Researcher: The target is a bacterial protein with a HicB-like antitoxin domain. The site spans strands, nearby loops and a helical stretch, mixing acidic and hydrophobic side chains. The binder is an antibody Fv.

Target sequence: MSSLQTTLFNYTVIFEPELDGGYHVFCPMLQGCHSQGDSFEEALANITEAMELYLDSLLADEEPIPE

Starting design: VH: QVQLQQSGPRLVRPSQTLSLTCAISGDSISSSSYYWSWIRQSPSRGLEWLGRTFVGYPESNDYAVSVKSRITVNPDTSRNQFTLQLNSVTPEDTALYYCARGPVWKPRSKPQGFEYWGQGTLVTVSS VL: QSALTQPASVSGSPGQSITISCTGTSSDIGRGNYVNWYQQHPDKAPKVLLYEVSKRPSGVSSRFSGSKSGNTASLTISGLQAEDQADYHCSSLKSVTHWVFGGGTKLTVL

Structure prediction before any mutation:
Amino acid sequence: MSSLQTTLFNYTVIFEPELDGGYHVFCPMLQGCHSQGDSFEEALANITEAMELYLDSLLADEEPIPE
Amino acid sequence: QVQLQQSGPRLVRPSQTLSLTCAISGDSISSSSYYWSWIRQSPSRGLEWLGRTFVGYPESNDYAVSVKSRITVNPDTSRNQFTLQLNSVTPEDTALYYCARGPVWKPRSKPQGFEYWGQGTLVTVSS
Amino acid sequence: QSALTQPASVSGSPGQSITISCTGTSSDIGRGNYVNWYQQHPDKAPKVLLYEVSKRPSGVSSRFSGSKSGNTASLTISGLQAEDQADYHCSSLKSVTHWVFGGGTKLTVL
Repeated sequence: MSSLQTTLFNYTVIFEPELDGGYHVFCPMLQGCHSQGDSFEEALANITEAMELYLDSLLADEEPIPE
Repeated sequence: QVQLQQSGPRLVRPSQTLSLTCAISGDSISSSSYYWSWIRQSPSRGLEWLGRTFVGYPESNDYAVSVKSRITVNPDTSRNQFTLQLNSVTPEDTALYYCARGPVWKPRSKPQGFEYWGQGTLVTVSS
Repeated sequence: QSALTQPASVSGSPGQSITISCTGTSSDIGRGNYVNWYQQHPDKAPKVLLYEVSKRPSGVSSRFSGSKSGNTASLTISGLQAEDQADYHCSSLKSVTHWVFGGGTKLTVL
């Protein structure tokens, strides 16, 4: 019998304030996964979308998920 | 105004390394908004994204699977430029090479794809 | 062996409409709305014609429209004009940092 395991991943996200009031945001465990936002809430939403897209592409290509 | 100015040899022998430089003016290579890419064009394959560097924090590179074993993109923050090195070239690497600026995911400046390109360098790989 | 498949050439007469297809997979075009089209005239770098499937940058005529269904994106040019004669390239985001392109389509206006 084979089964699929679901693994929960907890990724740290780092917000860096920019001089003009917005944020640069990235996920260190997902190399190259960056975004921005005019507010903390927008930056959080945008990096969440980027992380989902990044992870979906790894799964589609059957590549390892970083842990 | 953002400009990308390319330089490098136009003739390279098979098995050698193809090297090109892209100098950036009107923007910083360390911008948190952009990836800095190399794209080539040939009649047989059209446009082909080769790879990119990100020089903000943290630094990272990504490359197309087709060239991943042979390619390096190196930033030079002190000169505000980045280079392409493609090792072990064959005549199949003959192409018009472009550098280009592409955005991170949903950047605040909201660019619409690869909006700035270098002038192009036709590189011929032959004996 | 481009990542995305486009017809090598298409042609049309002034005033007609033409459509250029761009077919990929569920891992690129089929994943989301991250398809761009580039127009390239001879001896020039490509320029953004459409982004996010159907959005036009400022200065791009409304004669250019885009759509997507499943793994195929389409560029439609209505009211074809002589200056539309160019190469057309599709591209799709494959991952957040990685783009793939079609092989390009040469449009001839007869």

Modeller: Every structure and binding effect here is computed by a predictive model, not measured. H: and L: mark the binder's heavy and light chains, target residues have no prefix, and numbering is sequential along each chain. Each variant builds on the incumbent, the best design so far.

Researcher: H:Trp105 lies against Ser35, Glu49, Ala50 and Leu53 and hydrogen-bonds to the Asn46 backbone, while L:Arg31 touches Leu53. How would binding shift with H:Trp105Phe and L:Arg31Tyr?

Modeller: It is predicted to stay about level, so the incumbent stands. H:Phe105 keeps a backbone hydrogen bond to Ser35 and most of the packing, but not the Asn46 bond. L:Tyr31 touches Ala60. The smaller ring seems adequate, though the swaps could offset each other.

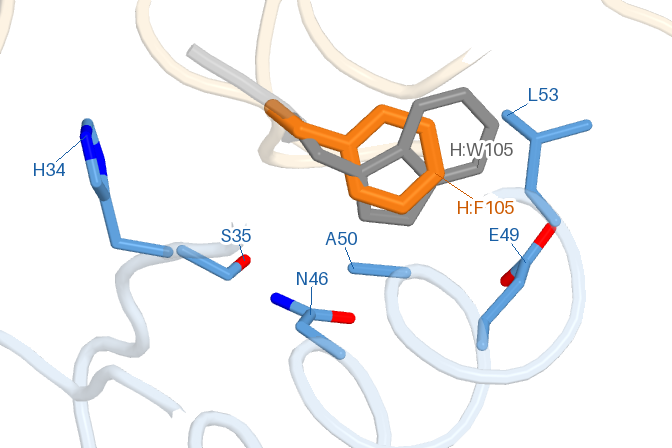
H:Trp105Phe, with the old side chain gray, the new one orange, and target residues including Ser35, Ala50 and Leu53 blue. Each close-up shows one of several predicted models, with close polar atoms joined by dashes; the discussion ignores those that don't recur across predictions.

Researcher: H:Arg108 forms salt bridges with Glu18, Asp20 and Asp38. Is H:Arg108Gly an upgrade?

Modeller: No, a large predicted downgrade, and the binder can't be placed reliably. Glycine removes the charge facing that acidic cluster and may also loosen the loop.

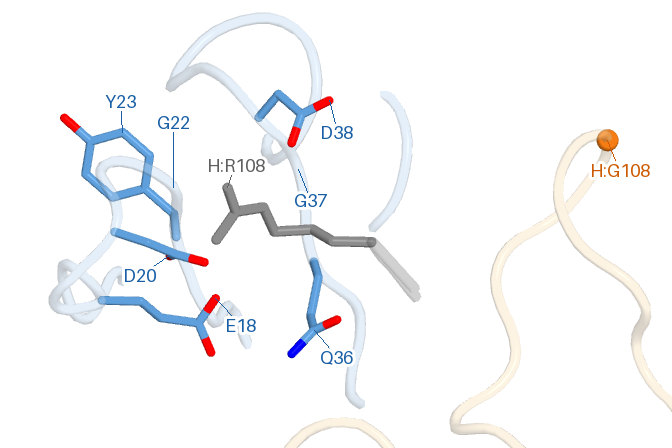
H:Arg108Gly, overlaid on the earlier design's pose, near Glu18, Asp20 and Asp38.

Researcher: H:Lys106 touches Asn46 and pairs with Glu49. Would H:Lys106Arg be preferred over the incumbent?

Modeller: Yes, it is predicted to bind better and becomes the incumbent. H:Arg106 lies along Gln36 and Gly37 and bridges to Asp38 and Glu42, while H:Arg108 trades Glu18 and Asp20 for Glu49. Arginine's broad charged tip probably suits engaging two acids at once.

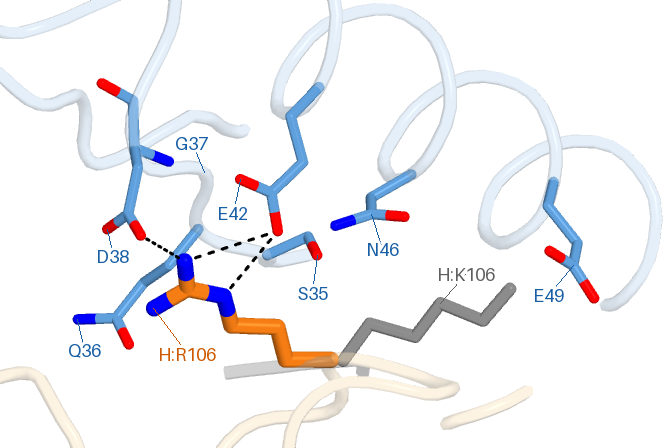
H:Lys106Arg beside Gln36, Asp38, Glu42 and Glu49.

Researcher: H:Trp105Gly with H:Arg106Thr replaces both the ring against Ala50 and Leu53 and that arginine. If I dropped this variant, would I miss a better binder?

Modeller: No, drop it; predicted binding falls sharply. H:Gly105 only grazes His34, and H:Thr106 hydrogen-bonds to Glu49. Losing the packing and both salt bridges together likely explains it.

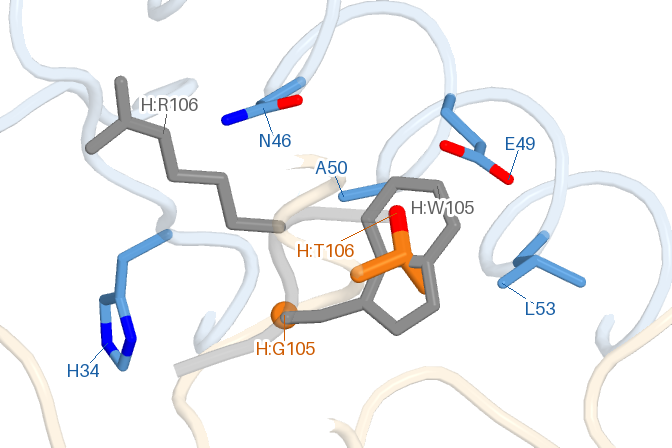
H:Trp105Gly and H:Arg106Thr near His34, Glu49 and Leu53, with the old binder overlaid on the new pose.

Researcher: H:Phe54 rests on His24 and His34, while H:Gly56 has no stable contact. Does a variant with H:Phe54Leu and H:Gly56Ser hold on more tightly?

Modeller: Seemingly yes, by prediction, and both swaps carry forward. Neither new residue keeps a lasting contact, but H:Tyr57 gains a hydrogen bond to Glu16 and packing against His24. The benefit may come indirectly, through how the loop settles.

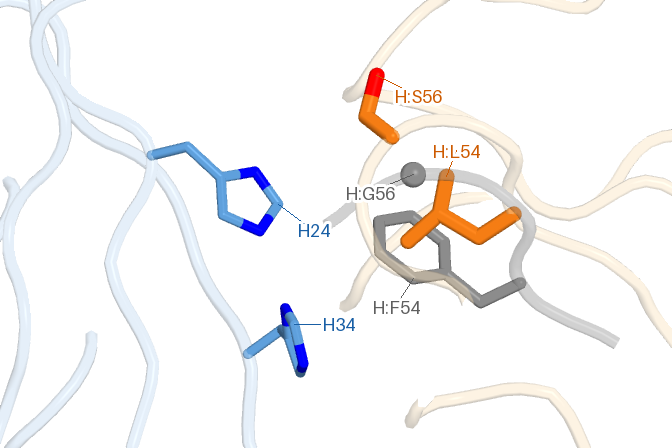
H:Phe54Leu and H:Gly56Ser with His24 and His34.

Researcher: The H:Glu59 backbone bonds to Gln31, and H:Arg106 pairs with Asp38 and Glu42. Up, down, or flat: binding after H:Glu59Asp and H:Arg106Pro?

Modeller: Far down, as computed. H:Asp59 merely brushes Gln31 and His34. H:Pro106 makes a backbone bond to Ser35 but cannot form salt bridges, which is plausibly a major cost.

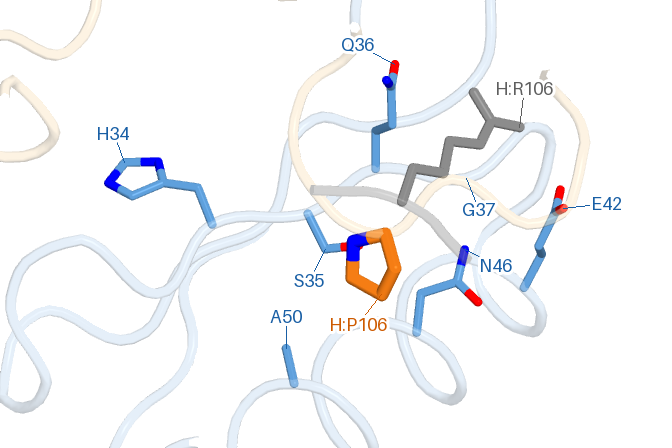
H:Arg106Pro near Ser35, Gln36 and Glu42.

Researcher: H:Trp105 covers Glu49, Ala50 and Leu53, its backbone bonded to Ser35. How would binding shift with H:Trp105Asn alone?

Modeller: It is expected to weaken greatly. Asparagine makes only glancing contacts, and H:Arg106 loses Glu42. A small polar group probably cannot cover this largely hydrophobic patch of helix.

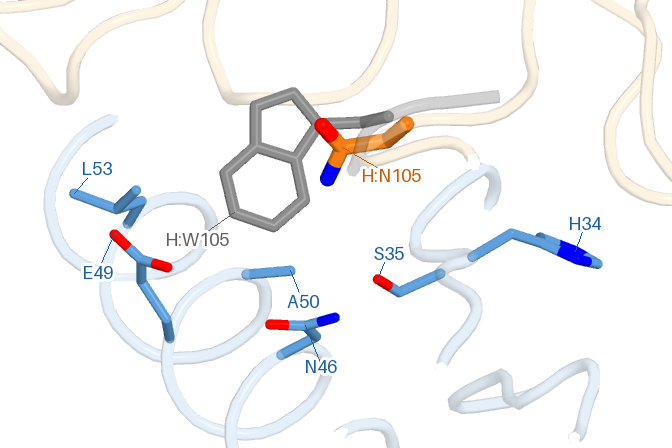
H:Trp105Asn beside Ser35, Glu49, Ala50 and Leu53.

Researcher: H:Tyr57 bonds to Glu16 and sits against His24, Phe26 and His34, while H:Ser60 touches His34. Is H:Tyr57Phe with H:Ser60Tyr an upgrade?

Modeller: No, a predicted downgrade. H:Phe57 touches only Glu16 and His24, without the hydrogen bond, and H:Tyr60 takes over Phe26. Either the missing hydroxyl or the added bulk could be responsible.

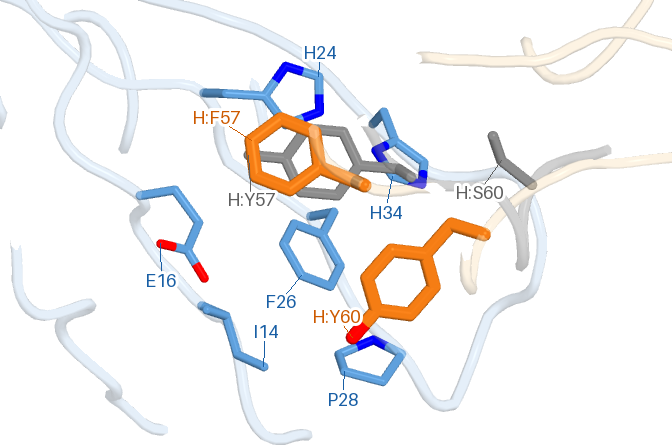
H:Tyr57Phe and H:Ser60Tyr near Glu16, His24, Phe26 and His34.

Researcher: H:Ser33 hydrogen-bonds to Gln36, and L:Ser27 to Asp61. Would H:Ser33Asp with L:Ser27Gln be preferred?

Modeller: No, the incumbent is predicted to bind better. H:Asp33 keeps its bond but brings negative charge near Glu18, and L:Gln27 exchanges the Asp61 bond for contact with Ala60. Repulsion and the lost bond may both contribute.

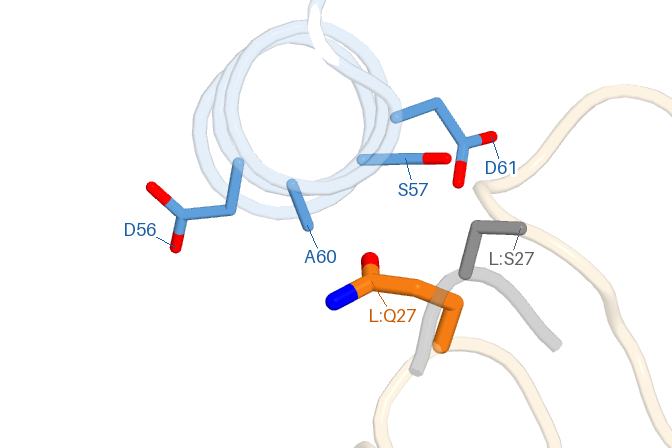
L:Ser27Gln beside Ser57, Ala60 and Asp61.

Researcher: H:Val104 meets His24, His34 and Ser35, and H:Tyr57 holds Glu16 and the nearby rings. I'm tempted to drop H:Tyr57His with H:Val104Leu. Would I miss a better binder?

Modeller: No, modelled binding declines. H:His57 retains the Glu16 bond and ring contacts, while H:Leu104 loses Ser35 and H:Ser32 loses its backbone bond to Gln36. These modest changes don't clearly explain the result.

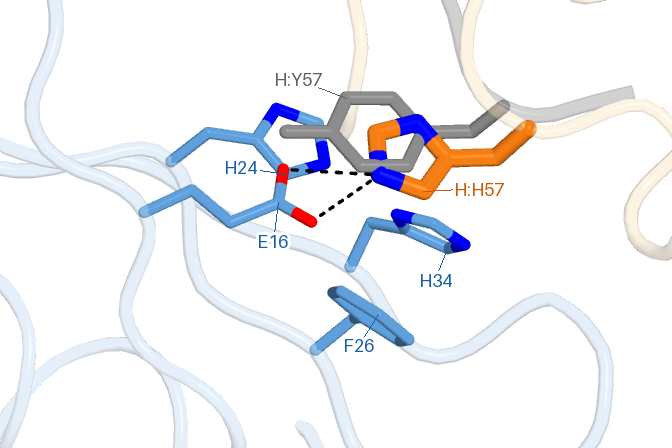
H:Tyr57His among Glu16, His24, Phe26 and His34.

Researcher: H:Ser60 touches His34, and L:Ser95 hydrogen-bonds to Ser57. Do H:Ser60Asn and L:Ser95Thr tighten the grip?

Modeller: Seemingly not; the predicted grip loosens. H:Asn60 adds a bond to His34, while L:Thr95 presses against Tyr54 and Ser57 without serine's bond. That loss may outweigh the gain.

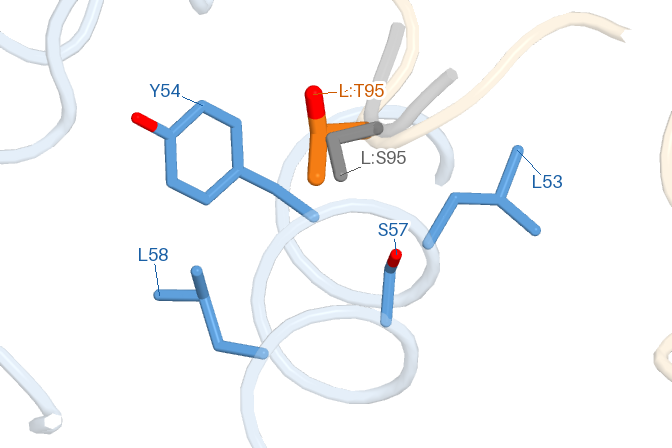
L:Ser95Thr near Tyr54 and Ser57.

Researcher: H:Pro107 rests on Asn46 and Glu49, and H:Tyr57 spans Glu16, His24, Phe26 and His34. Up, down, or flat after H:Tyr57Leu and H:Pro107Ala?

Modeller: Predicted binding is steeply down. H:Leu57 keeps only Phe26 and His34, and H:Ala107 has no persistent contact. Two loops lose packing, and proline's rigidity may be missed too.

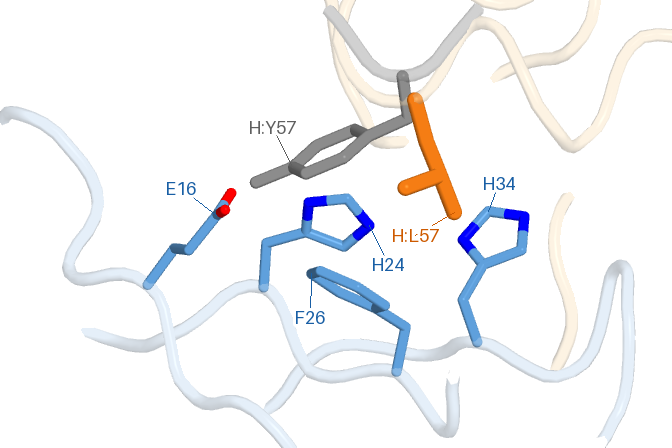
H:Tyr57Leu with Glu16, His24, Phe26 and His34.

Researcher: H:Arg106 reaches Asp38 and Glu42, next to H:Pro107 on Asn46 and Glu49. How would binding shift with H:Arg106Ser and H:Pro107Lys?

Modeller: It is predicted to weaken severely. H:Ser106 hardly reaches the target, though H:Lys107 forms a salt bridge with Glu49. A positive charge one position along apparently cannot replace the arginine and proline.

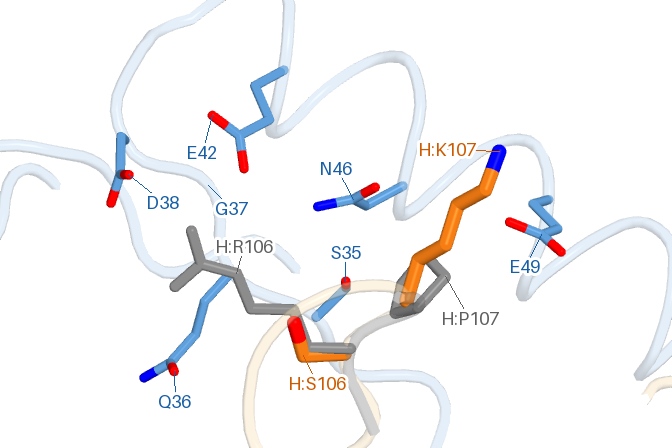
H:Arg106Ser and H:Pro107Lys near Asp38, Glu42, Asn46 and Glu49.

Researcher: L:Arg31 now touches Asp56, and L:Tyr34 skims Glu49 and Leu53. Is L:Arg31His with L:Tyr34His an upgrade?

Modeller: No, more of a predicted sidegrade, so the incumbent stays. Both histidines contact Leu53, and H-bonding from L:His31 reaches its backbone while the Asp56 contact remains. This area seems tolerant of different side chains.

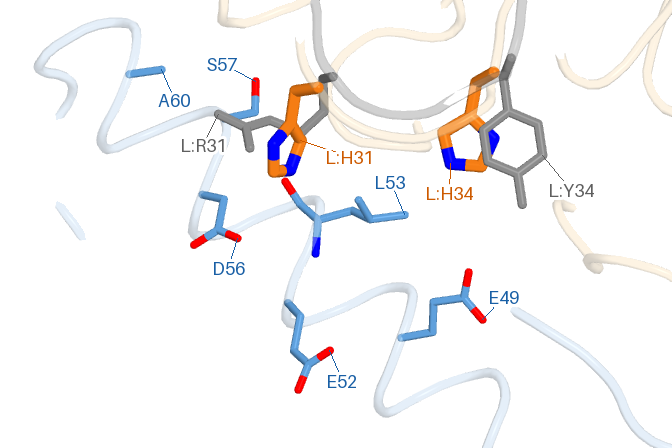
L:Arg31His and L:Tyr34His beside Glu49, Leu53 and Asp56.

Researcher: H:Tyr57 bonds to Glu16 amid the target's rings, and L:Ser26 grazes Ala60. Would H:Tyr57Arg with L:Ser26Ala be preferred?

Modeller: No, computed binding favors the incumbent. H:Arg57 forms a salt bridge with Glu16 and keeps His24 but leaves Phe26 and His34, while L:Ala26 makes no stable contact. Charge pairing probably doesn't repay the lost aromatic packing.

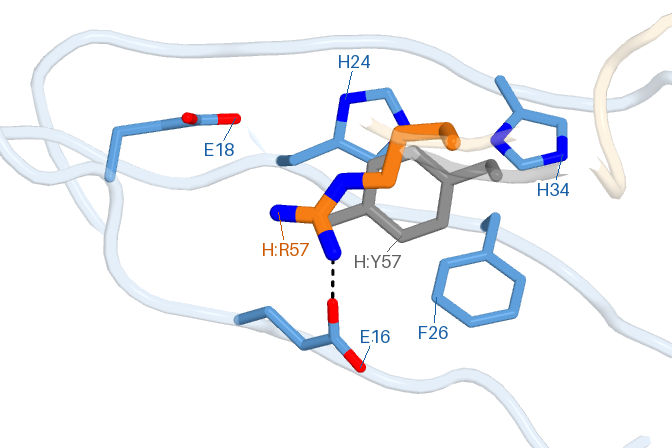
H:Tyr57Arg near Glu16, His24, Phe26 and His34.

Researcher: H:Val104 sits against His24, His34 and Ser35, and L:Ser95 bonds to Ser57. Would dropping H:Val104Ser with L:Ser95Val mean missing a better binder?

Modeller: No, predicted binding is far worse. H:Ser104 disengages, L:Val95 touches Tyr54 and Ser57 without the bond, and the binder shifts, costing H:Ser32 hydrogen bonds to Glu18, His24 and Gln36. One or both original residues may help set the pose.

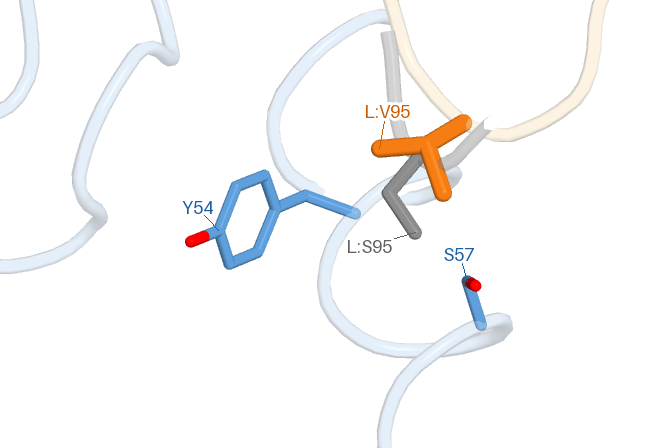
L:Ser95Val beside Tyr54 and Ser57.

Researcher: H:Trp105 still covers Glu49, Ala50 and Leu53, and H:Gly113 has no regular target contact. Up, down, or flat after H:Trp105Phe and H:Gly113Ala?

Modeller: Up, by prediction, making this the incumbent. H:Phe105 preserves that packing and the Ser35 backbone bond, while H:Ala113 stays off the target. H:Ser109 gains a bond to Glu42, and L:Ser27 one to Ser57. Phenylalanine came out level in its earlier pairing, so alanine or the intervening swaps may matter, but no variant separates them.

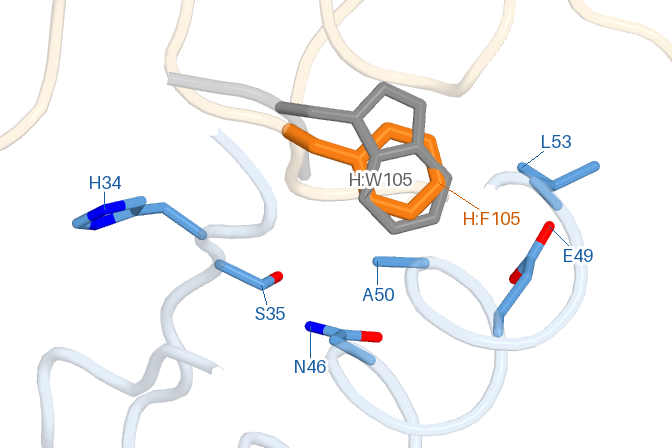
H:Trp105Phe near Ser35, Glu49, Ala50 and Leu53.

Researcher: Which design is best overall?

Modeller: This incumbent, carrying H:Phe54Leu, H:Gly56Ser, H:Trp105Phe, H:Lys106Arg and H:Gly113Ala. It is predicted to bind far better than the start, with a confidently modelled interface.

Final design: VH: QVQLQQSGPRLVRPSQTLSLTCAISGDSISSSSYYWSWIRQSPSRGLEWLGRTLVSYPESNDYAVSVKSRITVNPDTSRNQFTLQLNSVTPEDTALYYCARGPVFRPRSKPQAFEYWGQGTLVTVSS VL: QSALTQPASVSGSPGQSITISCTGTSSDIGRGNYVNWYQQHPDKAPKVLLYEVSKRPSGVSSRFSGSKSGNTASLTISGLQAEDQADYHCSSLKSVTHWVFGGGTKLTVL

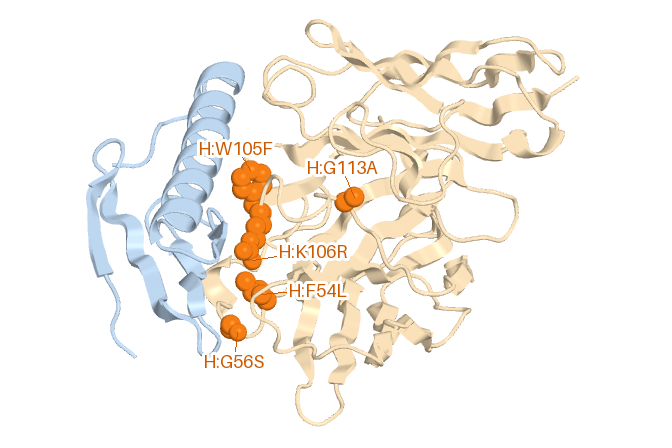
The whole final complex, with the target pale blue, the binder pale orange and side chains differing from the start as orange spheres.

Researcher: What does this target want from a binder?

Modeller: The predictions favor a third heavy-chain loop that combines packing with well-placed positive charge. That means an aromatic ring at H:105 against Ala50 and Leu53, arginine at H:106 for Asp38 and Glu42, and arginine at H:108, which ends up paired with Glu49. Single swaps support each of these positions.

Paired swaps give less certain support to tyrosine at H:57, which offers both a hydroxyl for Glu16 and a ring for His24, Phe26 and His34. They also favor compact valine at H:104, proline at H:107, and small serines at H:33, H:60, L:27 and L:95. The predictions argue against small or polar residues at H:105, removing either arginine, adding an acid near Glu18, and trading serine hydrogen bonds for bulk.